Mutating a minibinder against a DUF6398 domain

The target was a DUF6398 domain-containing protein from Pseudomonadota: MPQRIPKAMAEKFAAITTLTDAFCDEKLNDEYREMIHQVVGALARKRPSPLLRGTEKVWAAGAVHAVGRINFLDDPSHVNTD

The starting binder had 90 residues and three helices: PSFLDKDFKEFLEFLMKMEKNKKKKKKGKKLTLLTIVESMIESIKVVKAVLEELLEEEGSEEIEELIEDAEGMLEALEEEKEEVEEEEEE

Predicted structure:
Amino acid sequence: MPQRIPKAMAEKFAAITTLTDAFCDEKLNDEYREMIHQVVGALARKRPSPLLRGTEKVWAAGAVHAVGRINFLDDPSHVNTD
Amino acid sequence: PSFLDKDFKEFLEFLMKMEKNKKKKKKGKKLTLLTIVESMIESIKVVKAVLEELLEEEGSEEIEELIEDAEGMLEALEEEKEEVEEEEEE
Repeated sequence: MPQRIPKAMAEKFAAITTLTDAFCDEKLNDEYREMIHQVVGALARKRPSPLLRGTEKVWAAGAVHAVGRINFLDDPSHVNTD
Repeated sequence: PSFLDKDFKEFLEFLMKMEKNKKKKKKGKKLTLLTIVESMIESIKVVKAVLEELLEEEGSEEIEELIEDAEGMLEALEEEKEEVEEEEEE
């Protein structure tokens, strides 16, 4: 589902998502790619956008970690008996 | 080539491994703007902490610059969080 990105933010959004897309293609899946796009896109639509500060690599790392923390990693609250 | 250009994939993999020691209550629900901002604040703090550890191991000007970037990003996200809390009240 494509994110609607303001023209002023299109370059920064693309720079971040190019990095996260590559990681998703290699280590994750399209569901995580879309969630990352939602996260970064929501930030890109703020005025002023926080994405304007910092580099795309740190944003990409943060976005991958955040989505992983929300939904990506398994939910291993299984019992640790024994 | 910068440090992160060369080891970026390994950096991301390390960040993902940090979640294995956590018991977390996943909601599995739609992301709200507030949830997004809060999660990004926490994640950028983690990224910064990892960068600080790397700086201690082999200090470099590039790592220092990335830490400064993360600090500026956190300032921007904290401002955004305050604004979102006033707007989304849910």

The site was largely helical. The binder's first helix lay against target Phe23, Lys57 and Ala61, its second crossed Val39, Leu43 and the stretch from Val58 to Ala66, and its third reached Lys46, Pro50 and Arg53. All structures and outcomes here were computed, with each effect judged by comparing modelled interfaces, and nothing was measured. Each mutant was built on the best design so far, and its mutations were kept only if it came out ahead.

Mutant 1. In S2K+D5Q+V47Y, binder Val47 had rested on target Ala61, while Ser2 and Asp5 had no steady partner. The mutant was predicted to bind less tightly than the starting design. Tyr47 reached target Val58 as well as Ala61, and the other two positions stayed free. The ring may have been too bulky for a space that fitted valine.

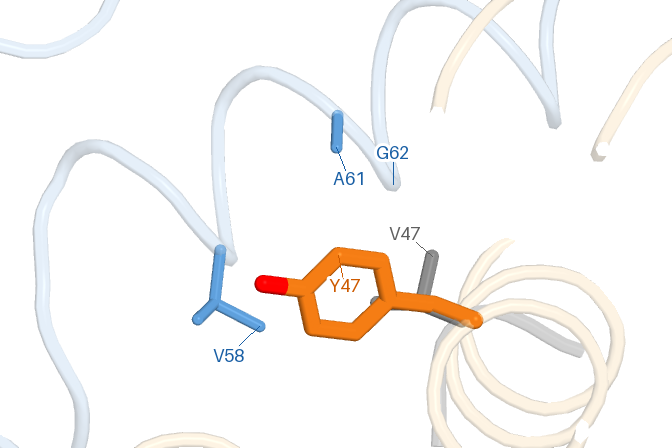
V47Y beside target Val58, Ala61 and Gly62, with the old side chain gray, the new one orange and the target's residues blue. In every panel, a dashed line is a polar contact in that particular model; the discussion ignores those that don't recur across predictions.

Mutant 2. K9F+K22S+E87R changed binder Lys9, salt-bridged to target Glu26 but near the like-charged Lys27, and binder Glu87, paired with target Lys46. Binder Lys22 had no steady contact. Set against the best design so far, this was an equivalent binder in the model. Phe9 lay on target Ala22, Phe23 and Glu26, while Arg87 found no partner. Either the lost salt bridges mattered little or the new packing offset them.

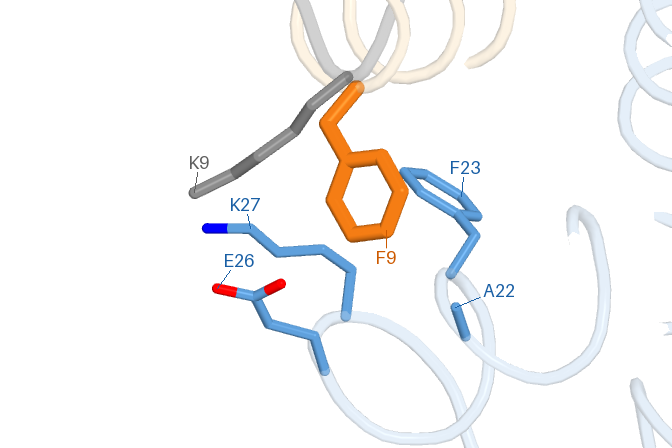
K9F with target Ala22, Phe23, Glu26 and Lys27.

Mutant 3. Before F8W+F11V+S43H, binder Phe8 touched target Leu19 and Lys57, and Phe11 touched Ala61. Binder Ser43 nestled against target Gly62, His65 and Ala66, hydrogen-bonding to His65 and the Ala66 backbone. Predicted binding worsened sharply. The model could not place the binder reliably, leaving no contacts to read. Histidine may have crowded the serine's niche, but either phenylalanine mutation could also have contributed.

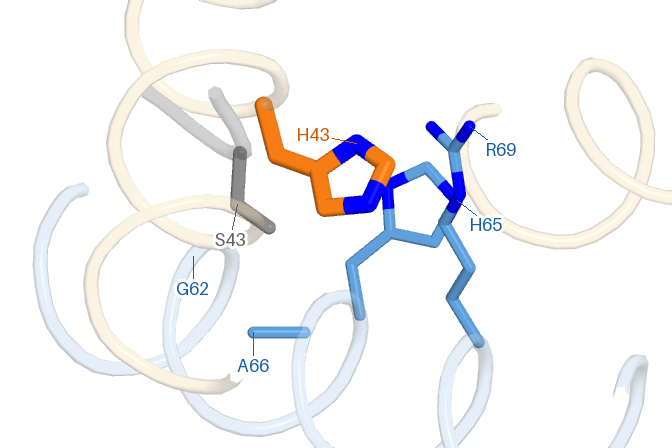
S43H with target Gly62, His65, Ala66 and Arg69.

Mutant 4. E19H+K30R+I36V altered binder Glu19, which hydrogen-bonded to target His65 and touched Arg69 and Leu73, and binder Ile36, which sat on target Val39 and Leu43. Binder Lys30 had no steady partner. The predicted outlook for binding was neutral. His19 lay along target His65, Gly68, Arg69 and Phe72, adding backbone hydrogen bonds, and Val36 kept the isoleucine's partners. Both apparently served as adequate substitutes.

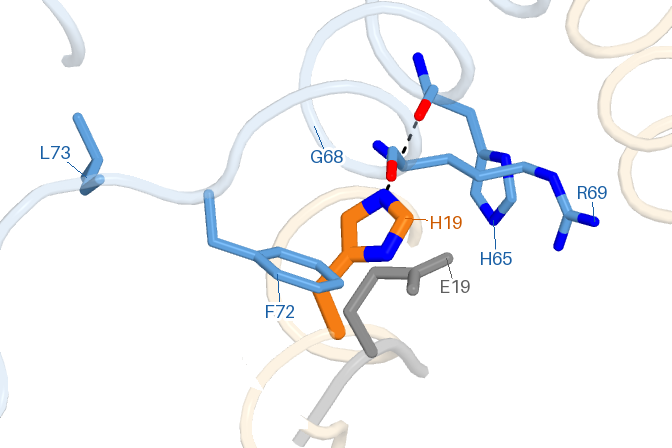
E19H with target His65, Gly68, Arg69, Phe72 and Leu73.

Mutant 5. A70F+G72A+E80D fell in the binder's third helix, where Ala70 grazed target Val58, the Gly72 backbone hydrogen-bonded to Arg53, and Glu80 paired with Lys46. This mutant was expected to bind far less tightly than the best design so far. The hydrogen bond and salt bridge vanished. Phe70 pressed on target Val58, while binder Phe11, Ile44 and Val47 lost contacts, suggesting that the ring had wedged its neighbours away.

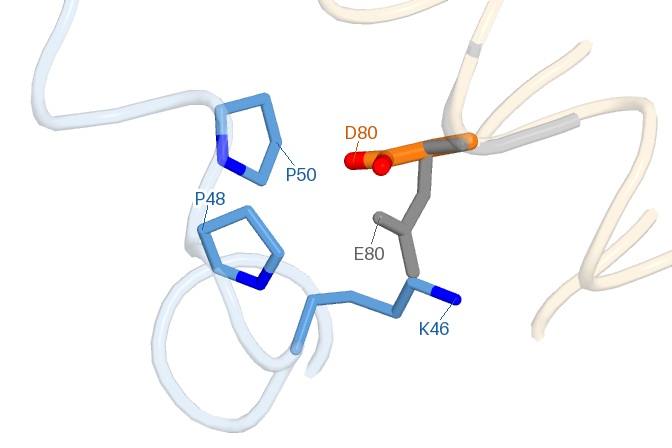
E80D with target Lys46, Pro48 and Pro50.

Mutant 6. K26V+S43N replaced binder Lys26, which only brushed target Leu73 and Asp75, and Ser43, the hydrogen-bonding partner of target His65 and Ala66. The result was a much weaker predicted binder. Asn43 kept the bond to His65 but lost the one to the Ala66 backbone, and Val26 hardly reached the target. The likelier cause was position 43, where even a modestly larger polar side chain seemed to fit poorly.

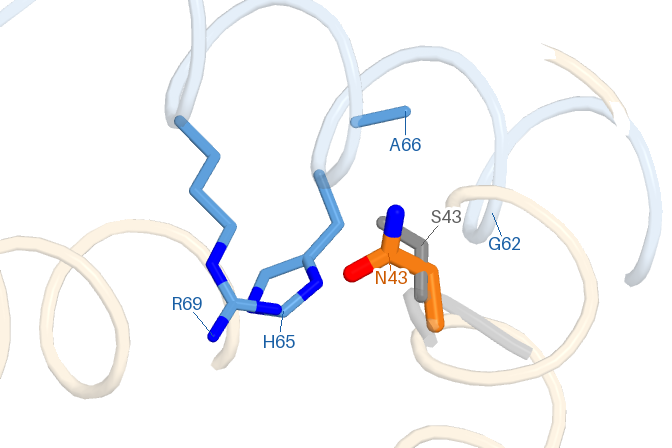
S43N with target Gly62, His65, Ala66 and Arg69.

Mutant 7. S43L+E80L put leucines in place of binder Ser43, tucked against target Gly62, His65 and Ala66, and binder Glu80, paired with target Lys46. Computed binding fell steeply, and no trustworthy arrangement of the complex emerged. Leucine is larger than serine and its side chain cannot hydrogen-bond. Every replacement of Ser43 had accompanied a large loss, which implicated that position, although it was never mutated alone.

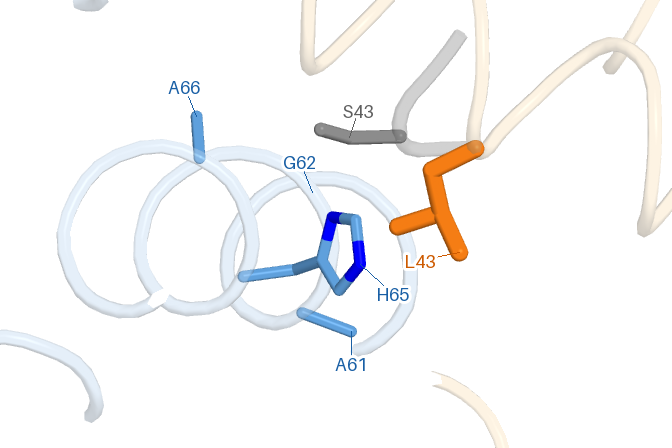
S43L with target Ala61, Gly62, His65 and Ala66.

Mutant 8. In D5E+F8Y+E87K, binder Asp5 had been free, Phe8 had leaned on target Leu19 and Lys57, and Glu87 had paired with target Lys46. The modelled outlook was unchanged. Tyr8 preserved the ring's packing and added hydrogen bonds to the target backbone at Lys57 and Ala61, while Lys87 brought a like charge near Lys46. These effects may have cancelled, or both may have been small.

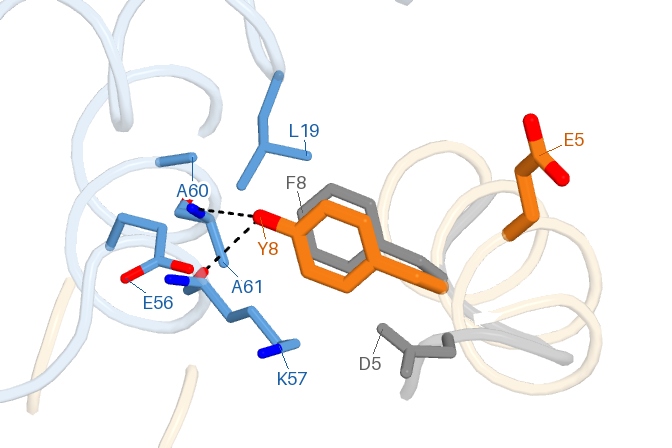
F8Y and D5E with target Leu19, Glu56, Lys57, Ala60 and Ala61.

Mutant 9. E13Q+E80M neutralized binder Glu13, which touched target Phe23 and paired with Lys27, and binder Glu80, which paired with target Lys46. The mutant was predicted to bind about as tightly as the best design so far. Gln13 stayed against Phe23 and Lys27, and Met80 spread over target Leu43, Lys46 and Pro50. Binder Glu83 took over the salt bridge to Lys46, perhaps making the charge at position 80 dispensable.

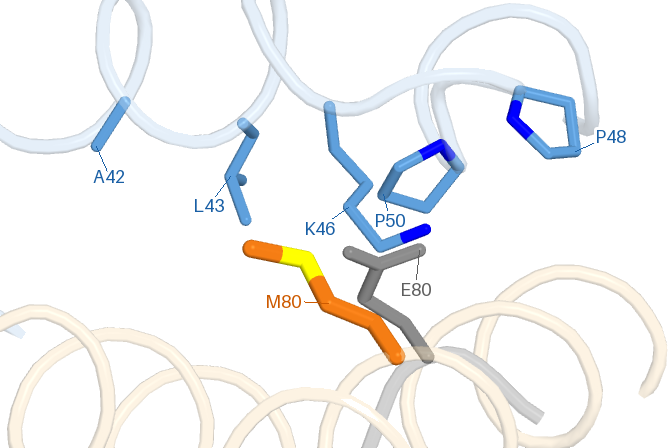
E80M with target Ala42, Leu43, Lys46, Pro48 and Pro50.

Mutant 10. Before L12I+V46P+E79N, binder Leu12 lay on target Phe23 and Ala61, Val46 lay on His65, and Glu79 skimmed Arg53. The comparison gave a weaker predicted binder. Ile12 and Asn79 held no steady contact, and Pro46 scarcely met target His65. Proline may have distorted the second helix, and isoleucine's branching near the backbone may have spoiled the fit at position 12.

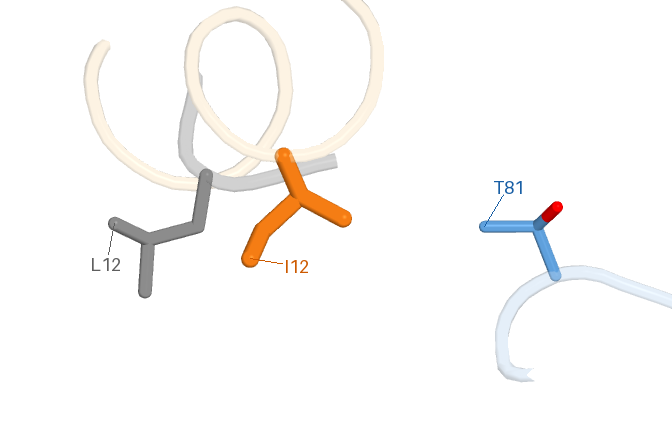
L12I with target Thr81, the old binder laid onto the new pose.

Mutant 11. K9L+E19D changed binder Lys9, the partner of target Glu26, and binder Glu19, which touched target His65, Arg69 and Leu73. Predicted binding held steady. Leu9 settled on target Phe23, while Asp19 gave up the His65 hydrogen bond for a salt bridge to Arg69. Each position apparently traded one interaction for another of similar worth.

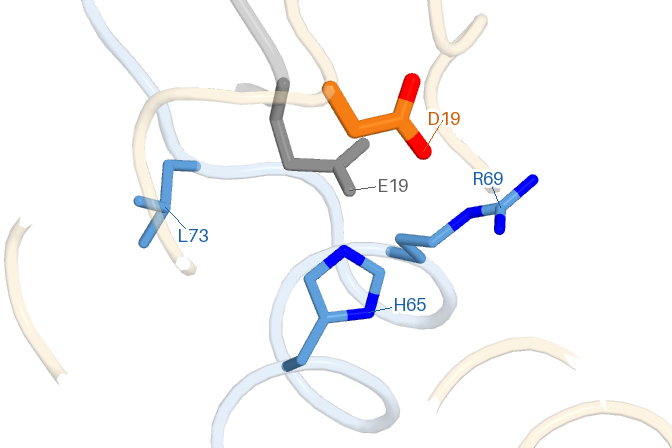
E19D with target His65, Arg69 and Leu73.

Mutant 12. K20F+K23S replaced binder Lys20, in glancing contact with target Leu73, and Lys23, a loop residue without a steady partner. The computed outlook was neutral. Phe20 met target Phe72, and Ser23 stayed free. An aromatic contact at this edge of the site seemed to add little.

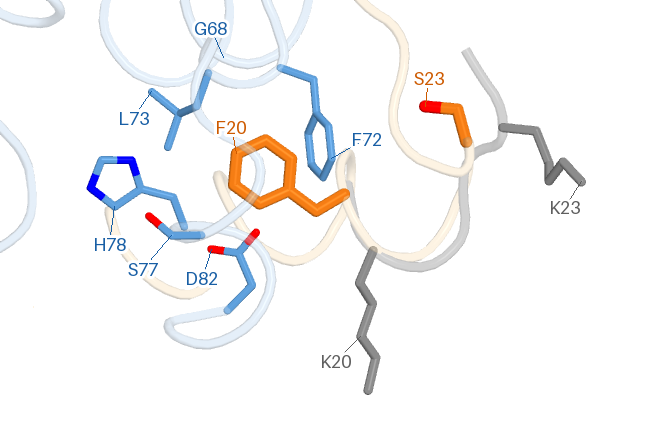
K20F and K23S with target Gly68, Phe72, Leu73, Ser77, His78 and Asp82.

Mutant 13. In K24G+E42K+D69E, binder Lys24 had brushed target Leu73 and Asp74, Glu42 had brushed Arg69, and binder Asp69 had rested on target Gly54 and Thr55. The model had this mutant binding about as tightly as the best design so far. Glu69 kept the aspartate's partners, and Gly24 remained marginal. Lys42 lay against target Arg69 despite their like charges, perhaps because both could turn toward solvent.

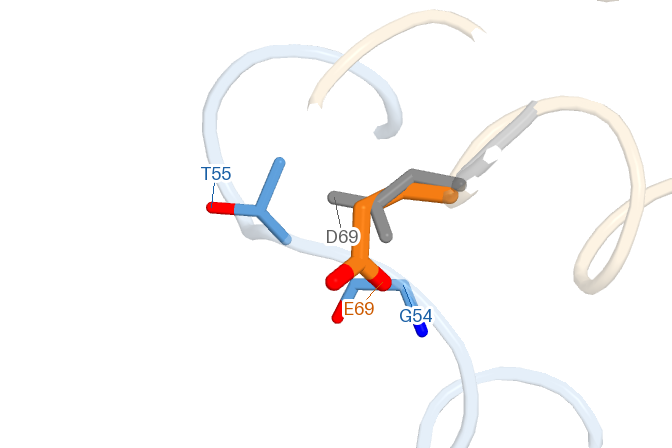
D69E with target Gly54 and Thr55.

Mutant 14. E19L+E90Q changed binder Glu19, hydrogen-bonded to target His65 and touching Arg69 and Leu73, along with the free terminal Glu90. This was a stronger predicted binder, and it became the best design so far. Binder Leu19 lay across target His65, Gly68, Arg69 and Phe72, and binder Lys20 also reached Phe72. Since Gln90 stayed free, the leucine was the likelier cause. Histidine had covered the same residues without a gain, suggesting that this patch favored a nonpolar side chain.

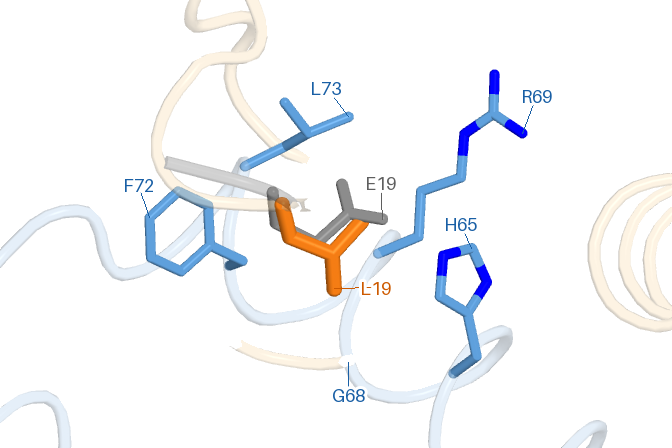
E19L with target His65, Gly68, Arg69, Phe72 and Leu73.

Mutant 15. L15D+K24E, built on mutant 14, replaced binder Leu15, which covered target Ala61 and His65, and Lys24, which grazed target Leu73. Predicted binding worsened. Asp15 hydrogen-bonded to His65 but left Ala61, and Glu24 had no steady partner. Binder Phe11, Glu13 and Met16 also lost contacts, so a charge in this hydrophobic face probably unsettled the first helix.

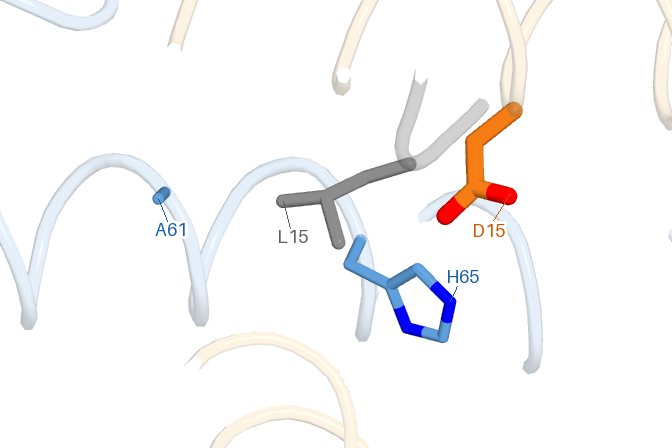
L15D with target Ala61 and His65.

Mutant 16. K24S+M73V+E80S also started from mutant 14. Binder Lys24 had grazed target Leu73, Met73 had lain on target Gly54, Val58 and Trp59, and Glu80 had touched Pro50 and paired with Lys46. The predicted outlook was positive, making this the best design so far. Val73 kept Val58 and Trp59, Ser80 still touched Lys46, and Ser24 stayed marginal. New hydrogen bonds joined binder Asp69 to the target Thr55 backbone, and the binder Ser39 backbone to target Arg69. Smaller side chains may have let the helices seat better, though no mutation was isolated.

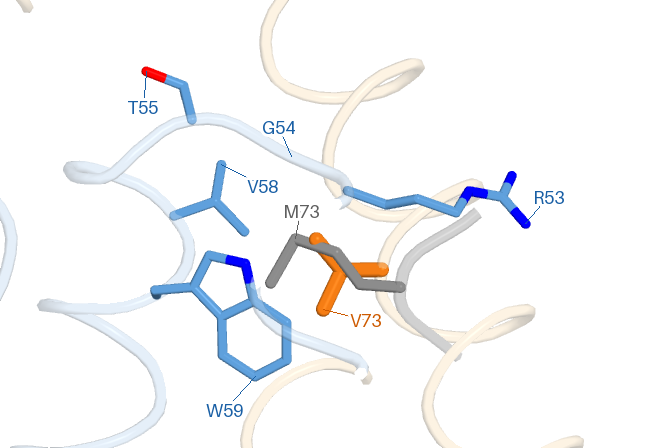
M73V with target Arg53, Gly54, Thr55, Val58 and Trp59.

Mutant 17. K9R+L31M+G72E was built on mutant 16, where binder Lys9 paired with target Glu26, Leu31 skimmed Met35, Gln38 and Ile70, and Gly72 skimmed Arg53. Predicted binding was about as tight as before. Arg9 kept its salt bridge and reached target Phe23, Met31 met Val39 and Ile70, and Glu72 paired with Arg53, while binder Leu77 left target Pro50. The contacts did not explain why these additions brought no gain.

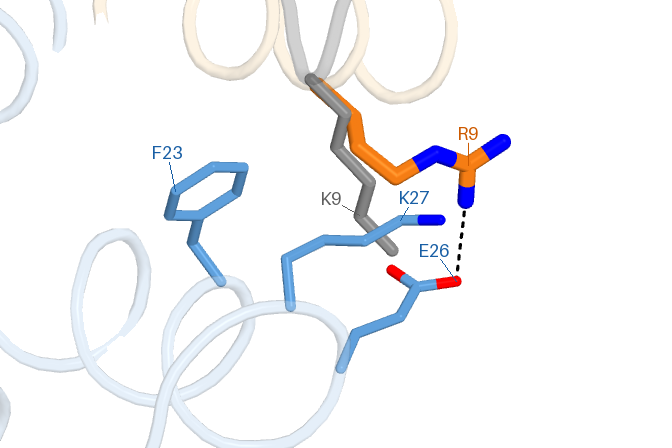
K9R with target Phe23, Glu26 and Lys27.

The best design overall was mutant 16, carrying E19L+K24S+M73V+E80S+E90Q, with a confidently modelled interface and better predicted binding than the start: PSFLDKDFKEFLEFLMKMLKNKKSKKKGKKLTLLTIVESMIESIKVVKAVLEELLEEEGSEEIEELIEDAEGVLEALEESKEEVEEEEEQ

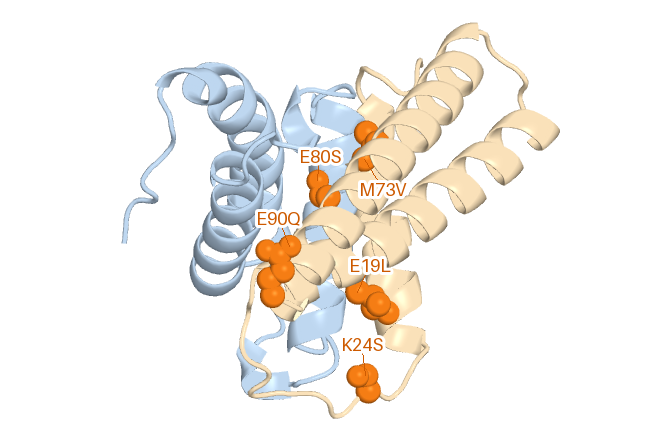
The final complex, with the target pale blue, the binder pale orange and the side chains that differ from the start as orange spheres.

The predictions favored a close-fitting, mostly hydrophobic face around a small polar residue, binder Ser43, hydrogen-bonded to target His65 and the Ala66 backbone. On the binder's first helix, that meant phenylalanine or tyrosine at position 8, Phe11, Leu12 and Leu15 around target Ala61, and leucine at 19 against target His65, Gly68 and Arg69. On the second, isoleucine or valine at 36 and the never-mutated Met40 covered target Val39 and Leu43. On the third, compact Val73 and Ser80 belonged to the best combination, with binder Asp69 bonded to target Thr55 and binder Glu83 paired with target Lys46.

Charges at binder positions 9, 13, 42 and 87 were negotiable, and extra contacts at the rim did not ensure better predicted binding. The changes to avoid, all inferred from combined mutations, were a larger residue at binder position 43, bulky rings at 47 or 70, a negative charge at 15, isoleucine at 12 and proline within the second helix.